# Designing a nanobody against ferrous iron transport protein A

The target is ferrous iron transport protein A from an Acidobacteriota bacterium: MTLSRVDSGEVTLKAIRGGRGLRARLYSFGLTPGARFSVLRREGCGRLMIRVRDSVFALGQGMAEKMVVE

The starting nanobody, numbered sequentially along its chain, is: QVQLVESGGGSVQAGGSLRLSCAASGSTSRISIFGWFRQAPGKEREGVAALIKNLDMFYYADSVKGRFTVSLDNAKNTVYLQMNSLKPEDTALYYCAAASPGRPSPLSPSVYDYWGQGTQVTVSA

Backbone model:
């Protein structure tokens, strides 16, 4: 399923739907295939608050729809 | 050659809200990261919030998580910082900053190429 459907919990990234440039940029933030990370909550604006290793940031629905997780 | 002009600062009581604006002009087509920083008297400038518009990624300092929201209006090239539940410790001069893409430390001032002159936010108890 896509990350946009997750409200909370731990997930594993399987794939990113996008070109080489987009994938490379996301990889530099630790979002690589096989990476485990947490969805902490969905904010009122629809953004997902996520934790990847030591980093916590919010992710918009447009990008979350491109990220396949399990 | 990017110019950044902040506005929306002012005085507010604790618990109040303010919305800061940062209008970007000039050669903005390659700018994809915007950040908000603040500096209180006698302290170092610190990162508050940032966005990477191409990736829809939004970063917040621990001290402001849940209270501040950064956003972008692409049509106006204007970045906003919505500040809710303000505390006296949020009192500072707030700066807008911008950079080209590919920077993995968006709350670090060293990754930014362009800076505004700042807008004062004062929060009274």
């Amino acid at each position: 399923m896509t990350l946009s459907r997750v409200d909370s919990g731990e997930v594993t990234l399987k794939a990113i739907r996008g070109g080489r440039g987009l994938r490379a940029r996301l990889y530099s933030f630790g979002l690589t295939p096989g990476a485990r990370f947490s969805v902490l909550r969905r904010e009122g604006c629809g953004r997902l608050m996520i934790r990847v290793r030591d980093s916590v940031f919010a992710l918009g629905q447009g990008m979350a729809e491109k990220m396949v997780v399990e | 050659q990017v110019q950044l002009v902040e506005s929306g600062g002012g005085s507010v009581q604790a618990g109040g809200s303010l919305r800061l604006s940062c209008a970007a002009s000039g050669s903005t087509s390659r700018i994809s990261i915007f950040g908000w920083f603040r500096q209180a008297p006698g302290k170092e400038r610190e990162g508050v919030a940032a966005l990477i518009k191409n990736l829809d990624m939004f970063y917040y300092a621990d001290s402001v998580k849940g209270r501040f929201t950064v956003s972008l209006d692409n049509a106006k090239n204007t970045v906003y910082l919505q500040m809710n539940s303000l505390k006296p410790e949020d009192t500072a001069l707030y700066y807008c900053a911008a950079a080209s893409p590919g920077r993995p430390s968006p709350l670090s001032p060293s990754v930014y190429d362009y800076w505004g002159q700042g807008t004062q936010v004062t929060v009274s108890a």

All structures and binding outcomes here are model predictions, and experiments might show otherwise.

## 1. N54D+P101I

Would N54D+P101I make a stronger or weaker binder than the starting design? Weaker, the prediction suggests. In the binder's CDR2 loop, Asp54 replaces a glancing contact with a salt bridge to target Arg25, while Ile101 in CDR3 loses proline's faint touch on that arginine. Binder Tyr60 trades its hydrogen bond to target Arg47 for a backbone bond to Val56, and neighboring packing grows. These contacts do not clearly explain the decline.

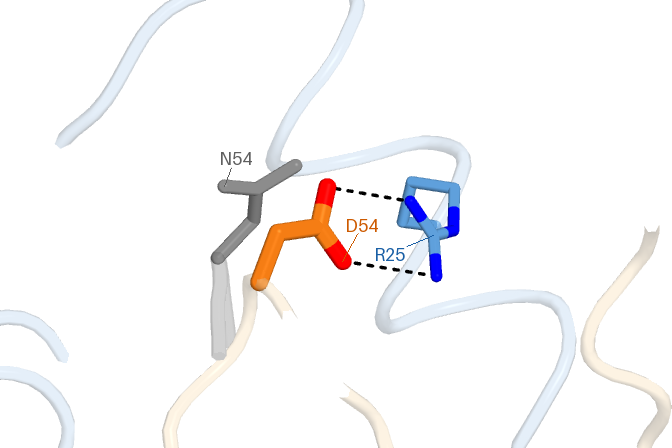
N54D beside target Arg25, with the old side chain gray, the new one orange and target residues blue. Here and below, any dashes link polar atoms that lie close in one sampled model; some don't hold up in repeat predictions, and the text doesn't count them.

## 2. L55W+R103L

How does L55W+R103L change affinity? It probably lowers it sharply. Binder Leu55 nestles against Arg25, Leu26, Phe29 and Met63 on the target's helices, while binder Arg103 only grazes Phe29. The candidate has no reliable placement. Tryptophan may be too bulky here, though either mutation could be responsible.

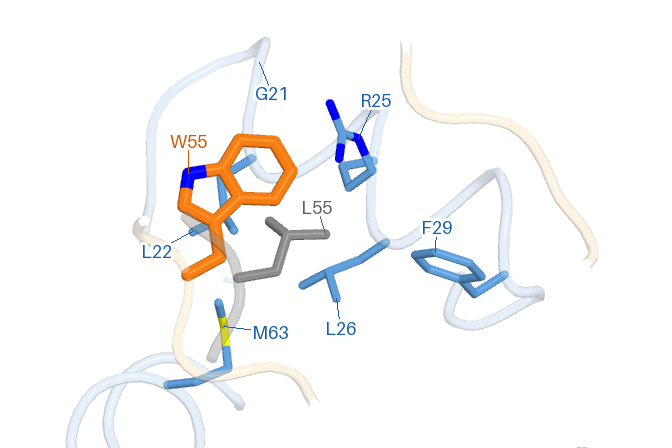
L55W with target Gly21, Leu22, Arg25, Leu26, Phe29 and Met63.

## 3. L55M+Y59I

How does L55M+Y59I stack up against the incumbent, still the starting design? Behind it in predicted binding. Methionine is greasy like leucine but more flexible, and isoleucine removes the ring that binder Tyr59 lays against target Phe57. Either could loosen the fit, but the modelled arrangement is too uncertain to tell.

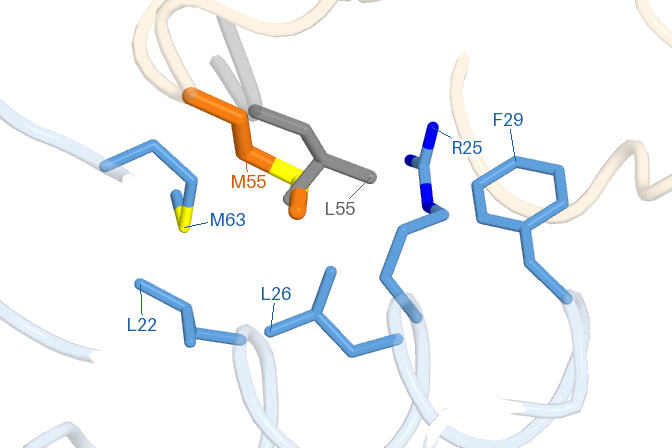
L55M with target Leu22, Arg25, Leu26, Phe29 and Met63.

## 4. N54T

Does N54T improve binding? Yes, predicted binding goes up. Asn54 only brushes target Leu22, Arg25 and Met63, whereas Thr54 hydrogen-bonds to Arg25. Binder Met57 also gains contact with target Leu59. A small, branched side chain with a hydroxyl seems well placed to meet the arginine. This candidate becomes the incumbent.

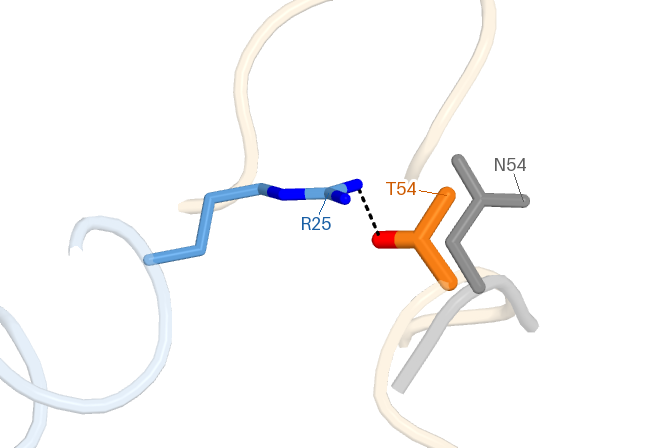
N54T beside target Arg25.

## 5. F58H+R103A

Would F58H+R103A bind better or worse than the incumbent? Far worse, by prediction. Binder Phe58 rests on target Arg47 and Ala58, and its backbone hydrogen-bonds to that of Ala58, on a target strand. No dependable complex emerges after the change. Histidine's smaller, more polar ring may cover this surface poorly, though Arg103 is lost too.

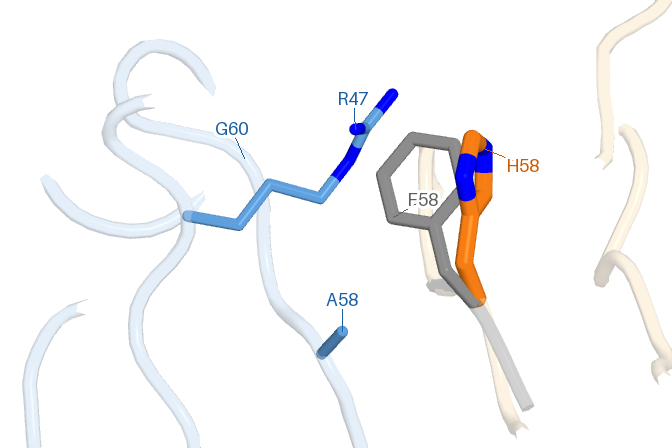
F58H with target Arg47, Ala58 and Gly60.

## 6. D56Y+R103S

Is D56Y+R103S a stronger or weaker candidate? Much weaker, it seems, in the computed comparison. Binder Asp56 lies against target Gly60, joined backbone to backbone. A large ring might crowd this close approach, but the candidate's position is unresolved and R103S could contribute.

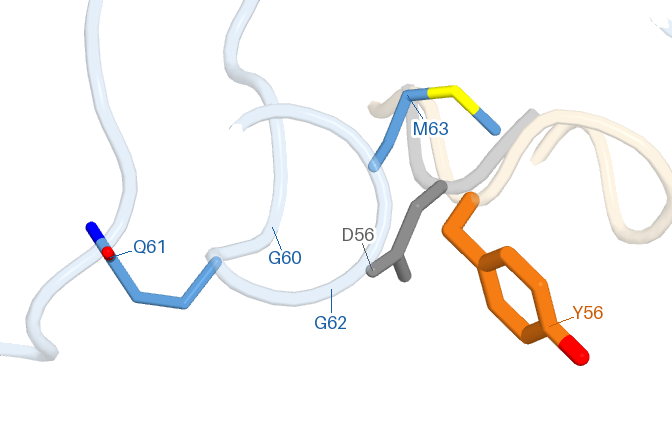
D56Y with target Gly60, Gln61, Gly62 and Met63.

## 7. F58R

What does F58R do to affinity? It is predicted to lower it greatly, leaving no convincing docked arrangement. This lone mutation shows that the binder's side chain at 58 matters. It removes the ring lying on target Arg47 and Ala58, and would presumably put a positive charge beside Arg47's own.

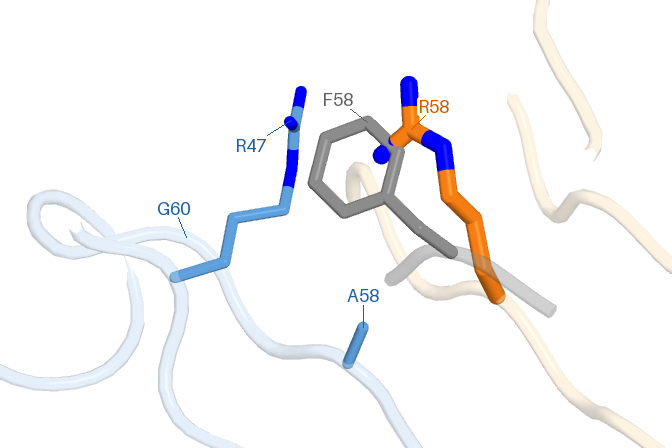
F58R with target Arg47, Ala58 and Gly60.

## 8. M57L

Where does M57L stand against the incumbent? Far behind in predicted binding. Binder Met57 fits among target Phe29, Phe57 and Leu59, whereas the leucine candidate finds no clear placement. Both residues are hydrophobic, so shape is the likely issue: methionine's slender chain can bend where branched leucine cannot.

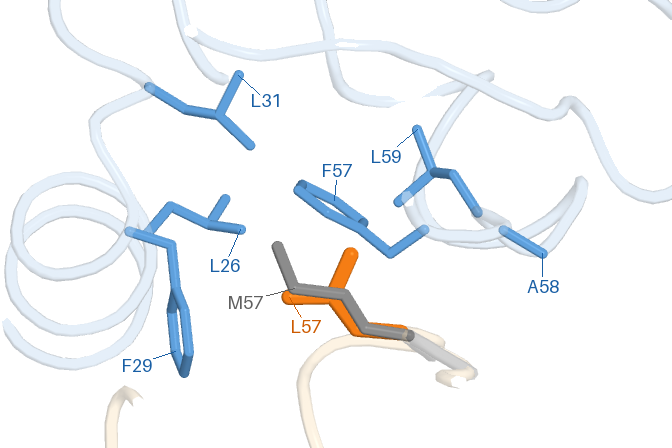
M57L with target Leu26, Phe29, Leu31, Phe57, Ala58 and Leu59.

## 9. F58Y+Y59W

Does F58Y+Y59W help the binder? Yes, modelled binding improves. Tyr58 preserves phenylalanine's contacts with target Arg47 and Ala58, including the backbone bond. Trp59 still meets target Phe57 and now reaches Phe29, while binder Asp56 gains a hydrogen bond to the backbone of target Gly62. Broader aromatic packing is a plausible cause, though neither mutation is tested alone. Both join Thr54 in the new incumbent.

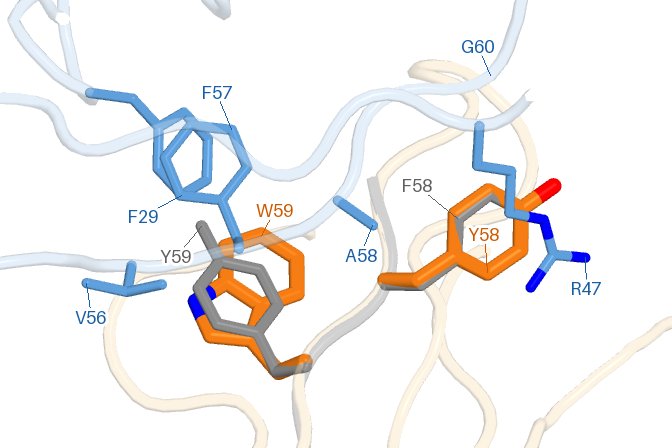
F58Y+Y59W with target Phe29, Arg47, Val56, Phe57, Ala58 and Gly60.

## 10. I52L+Y58K

Would I52L+Y58K bind better or worse? Much worse is the prediction, with no trustworthy geometry. Binder Ile52 leans on target Phe29, and leucine alters its branching. Lys58 replaces a ring with a positive charge near target Arg47, which echoes F58R and makes it the likelier culprit.

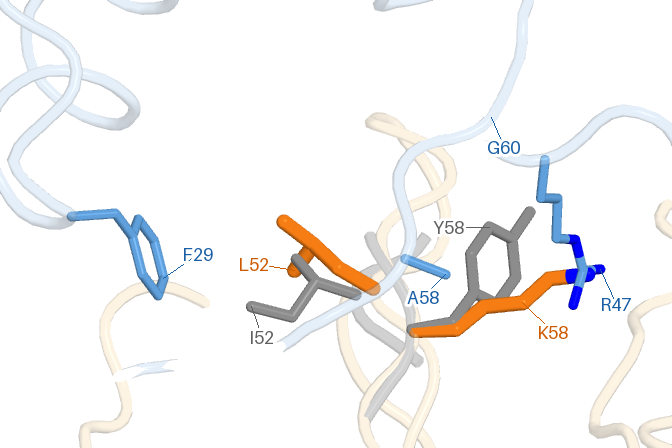
I52L+Y58K laid onto the earlier design's pose, with target Phe29, Arg47, Ala58 and Gly60.

## 11. L55M+Y58E

Would L55M+Y58E be a stronger or weaker binder? Far weaker, the model suggests. Met55 keeps leucine's contacts and adds target Met63, while Glu58 retains its hold on Ala58 and forms a salt bridge with Arg47. However, the binder shifts. Its Asp56 also turns to Arg47, losing packing on Gly60 and the bond to Gly62, and its Thr54 lets go of Arg25. The new charge pairs apparently cannot repay the lost ring and original fit.

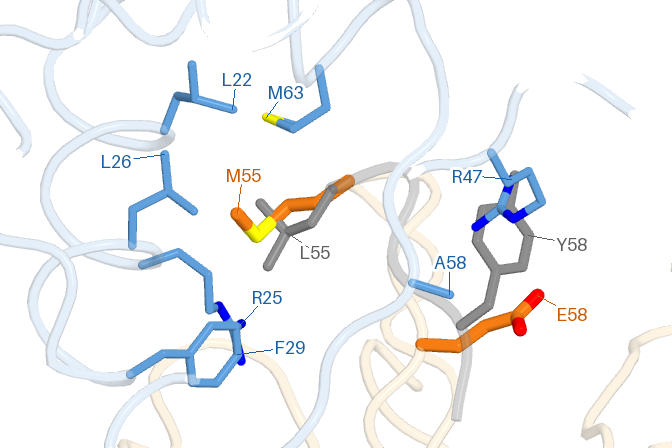
L55M+Y58E with target Leu22, Arg25, Leu26, Phe29, Arg47, Ala58 and Met63.

## 12. L55Q

How does L55Q affect affinity? It probably reduces it steeply. The incumbent's Leu55 sits against target Arg25, Leu26 and Phe29, and with glutamine the complex becomes uncertain. A polar amide likely gives up its bonds to water for little return on this largely greasy patch.

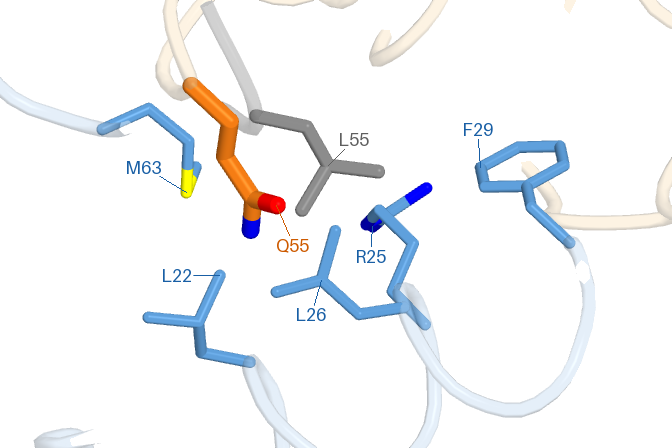
L55Q with target Leu22, Arg25, Leu26, Phe29 and Met63.

## 13. Y58R

How does Y58R compare with the incumbent? It falls far behind in predicted binding and cannot be placed reliably. As with F58R, ring packing on target Arg47 and Ala58 gives way to likely charge repulsion. Having Trp59 next door on the binder does not rescue it.

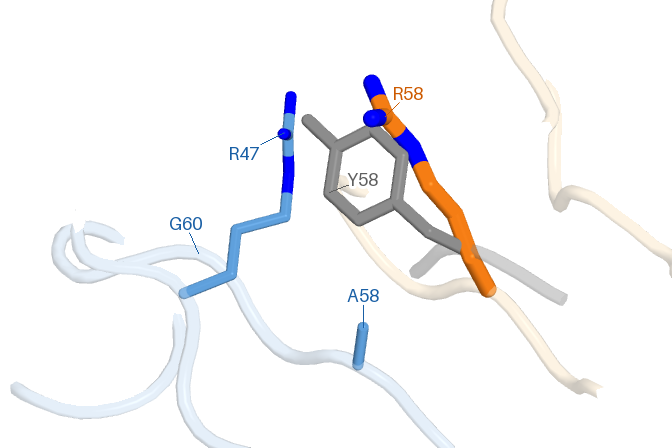
Y58R with target Arg47, Ala58 and Gly60.

## 14. D56L+R103S

Does D56L+R103S strengthen binding? No, predicted binding drops heavily, and the docking is ambiguous. Binder Arg103 has no steady target contact by now, so suspicion falls on Leu56. It could not replace a side-chain hydrogen bond from Asp56 to the backbone of target Gly62. Still, the two mutations are not separated.

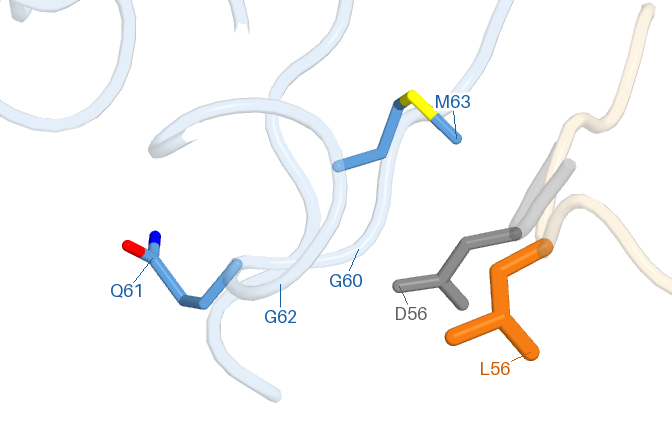
D56L with target Gly60, Gln61, Gly62 and Met63.

## 15. Y58T+G102D

Would Y58T+G102D do better or worse than the incumbent? Far worse in computed binding, with no settled position. Threonine is probably too short to cover target Arg47 and Ala58 as tyrosine does. Binder Gly102 makes no lasting target contact, but replacing it could also reshape CDR3.

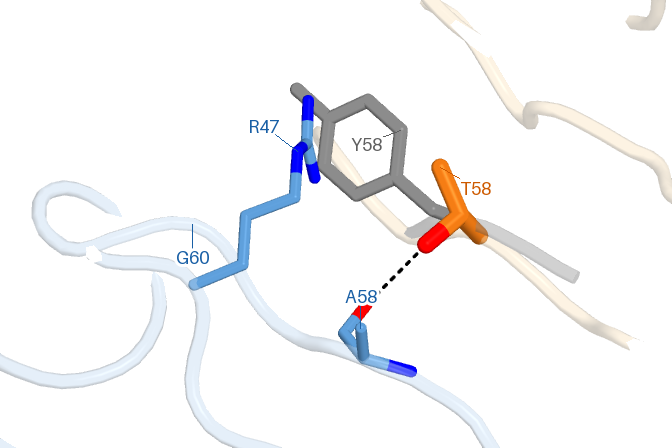
Y58T with target Arg47, Ala58 and Gly60.

## 16. S32E+D56E

Is S32E+D56E a stronger or weaker candidate? Stronger, by prediction. In CDR1, Ser32 has no steady partner, whereas Glu32 forms a salt bridge with target Arg25. Glu56 keeps the hydrogen bonds to the backbones of target Gly60 and Gly62, and its longer side chain packs against Gly62 and Met63 instead of Gly60. Either or both may supply the gain, and both enter the incumbent.

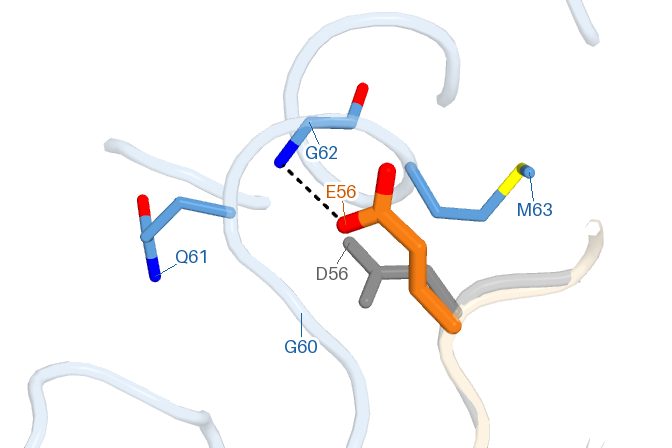
D56E with target Gly60, Gln61, Gly62 and Met63.

## 17. E32Q+L55P

How does E32Q+L55P change affinity? A large fall is expected, and no credible complex is found. Gln32 lacks the charge for a salt bridge with target Arg25. Pro55 shortens the side chain that lies on target Arg25 and Phe29, and may distort CDR2. Their shares of the loss are unknown.

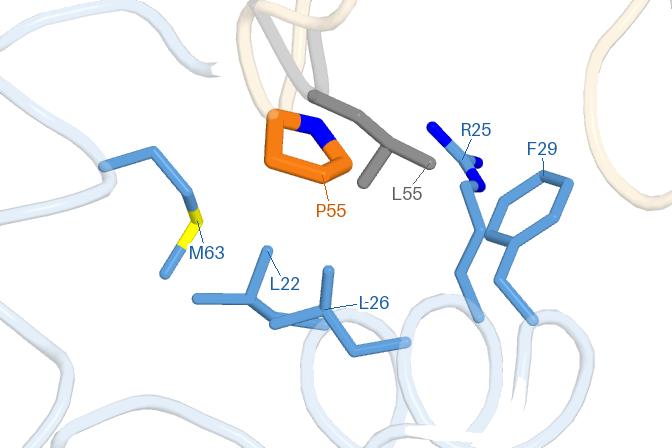
L55P with target Leu22, Arg25, Leu26, Phe29 and Met63.

## 18. T54D+W59Y

How does T54D+W59Y measure up to the incumbent? Behind it in modelled binding. Asp54 turns threonine's hydrogen bond with target Arg25 into a salt bridge, while Tyr59 keeps target Phe57 but loses tryptophan's contacts with Phe29 and Ser55. The smaller ring is a plausible cause, although aspartate at 54 also appears in the first, weaker candidate.

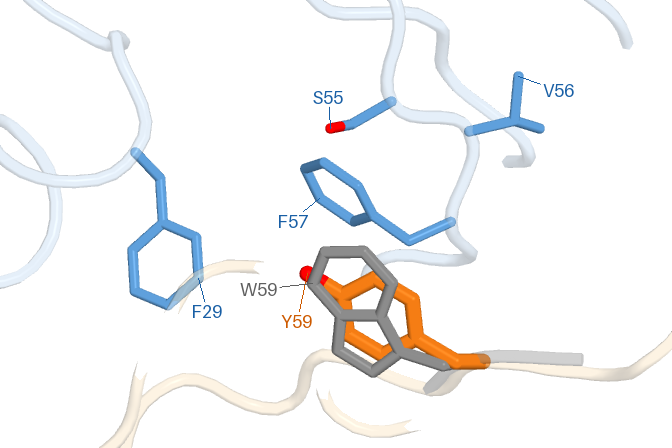
W59Y with target Phe29, Ser55, Val56 and Phe57.

## 19. Y58M

Does Y58M make the binder bind better? No, it is predicted to bind far worse. Met58 keeps the packing on target Arg47 and Ala58 and the backbone bond, and even adds Leu59. The contacts alone do not explain this. Perhaps a rigid, flat ring supports the arginine in a way a flexible chain cannot.

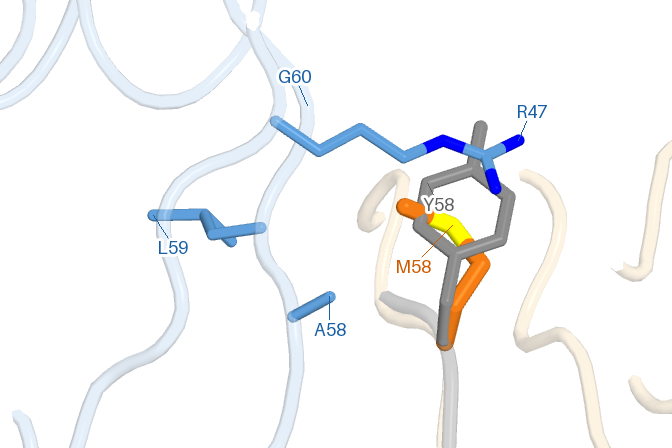
Y58M with target Arg47, Ala58, Leu59 and Gly60.

## The final design and what the target wants

The best design is candidate 16, carrying S32E+N54T+D56E+F58Y+Y59W. Its interface is modelled with confidence, and its predicted binding is far better than the start's.

Its sequence is: QVQLVESGGGSVQAGGSLRLSCAASGSTSRIEIFGWFRQAPGKEREGVAALIKTLEMYWYADSVKGRFTVSLDNAKNTVYLQMNSLKPEDTALYYCAAASPGRPSPLSPSVYDYWGQGTQVTVSA

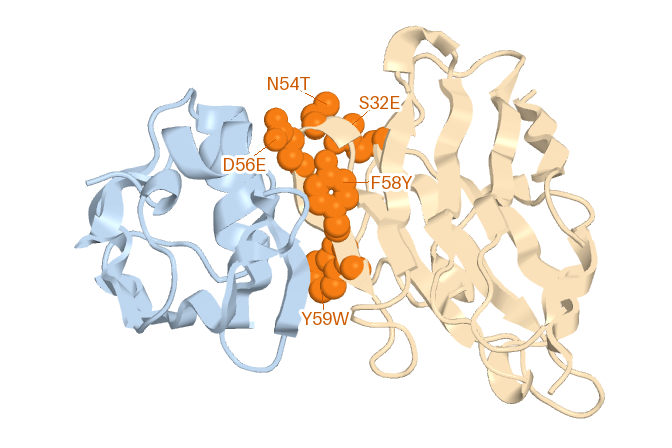
The final complex, with the target pale blue, the binder pale orange and side chains that differ from the start as orange spheres.

The predictions favor an interface carried by CDR2, with binder backbone bonded to target Ala58 and Gly60. Around target Phe29 they favor closely fitted hydrophobic side chains: the binder's Ile52, Leu55, Met57 and Trp59, joined by Pro104. Position 58 wants tyrosine or phenylalanine against target Arg47, which also hydrogen-bonds to framework Tyr60 and the backbone of Val70. Polar partners complete the fit, with Thr54 and Glu32 facing target Arg25 and the acidic Glu56 beside Gly62.

The clearest things to avoid, judging from single mutations, are arginine or methionine at 58, leucine at 57 and glutamine at 55. Paired mutations also argue, less firmly, against other replacements at 55 and 58, bulky hydrophobic residues at 56 and aspartate at 54. Throughout, the predictions favor a new salt bridge only when the core packing stays in place.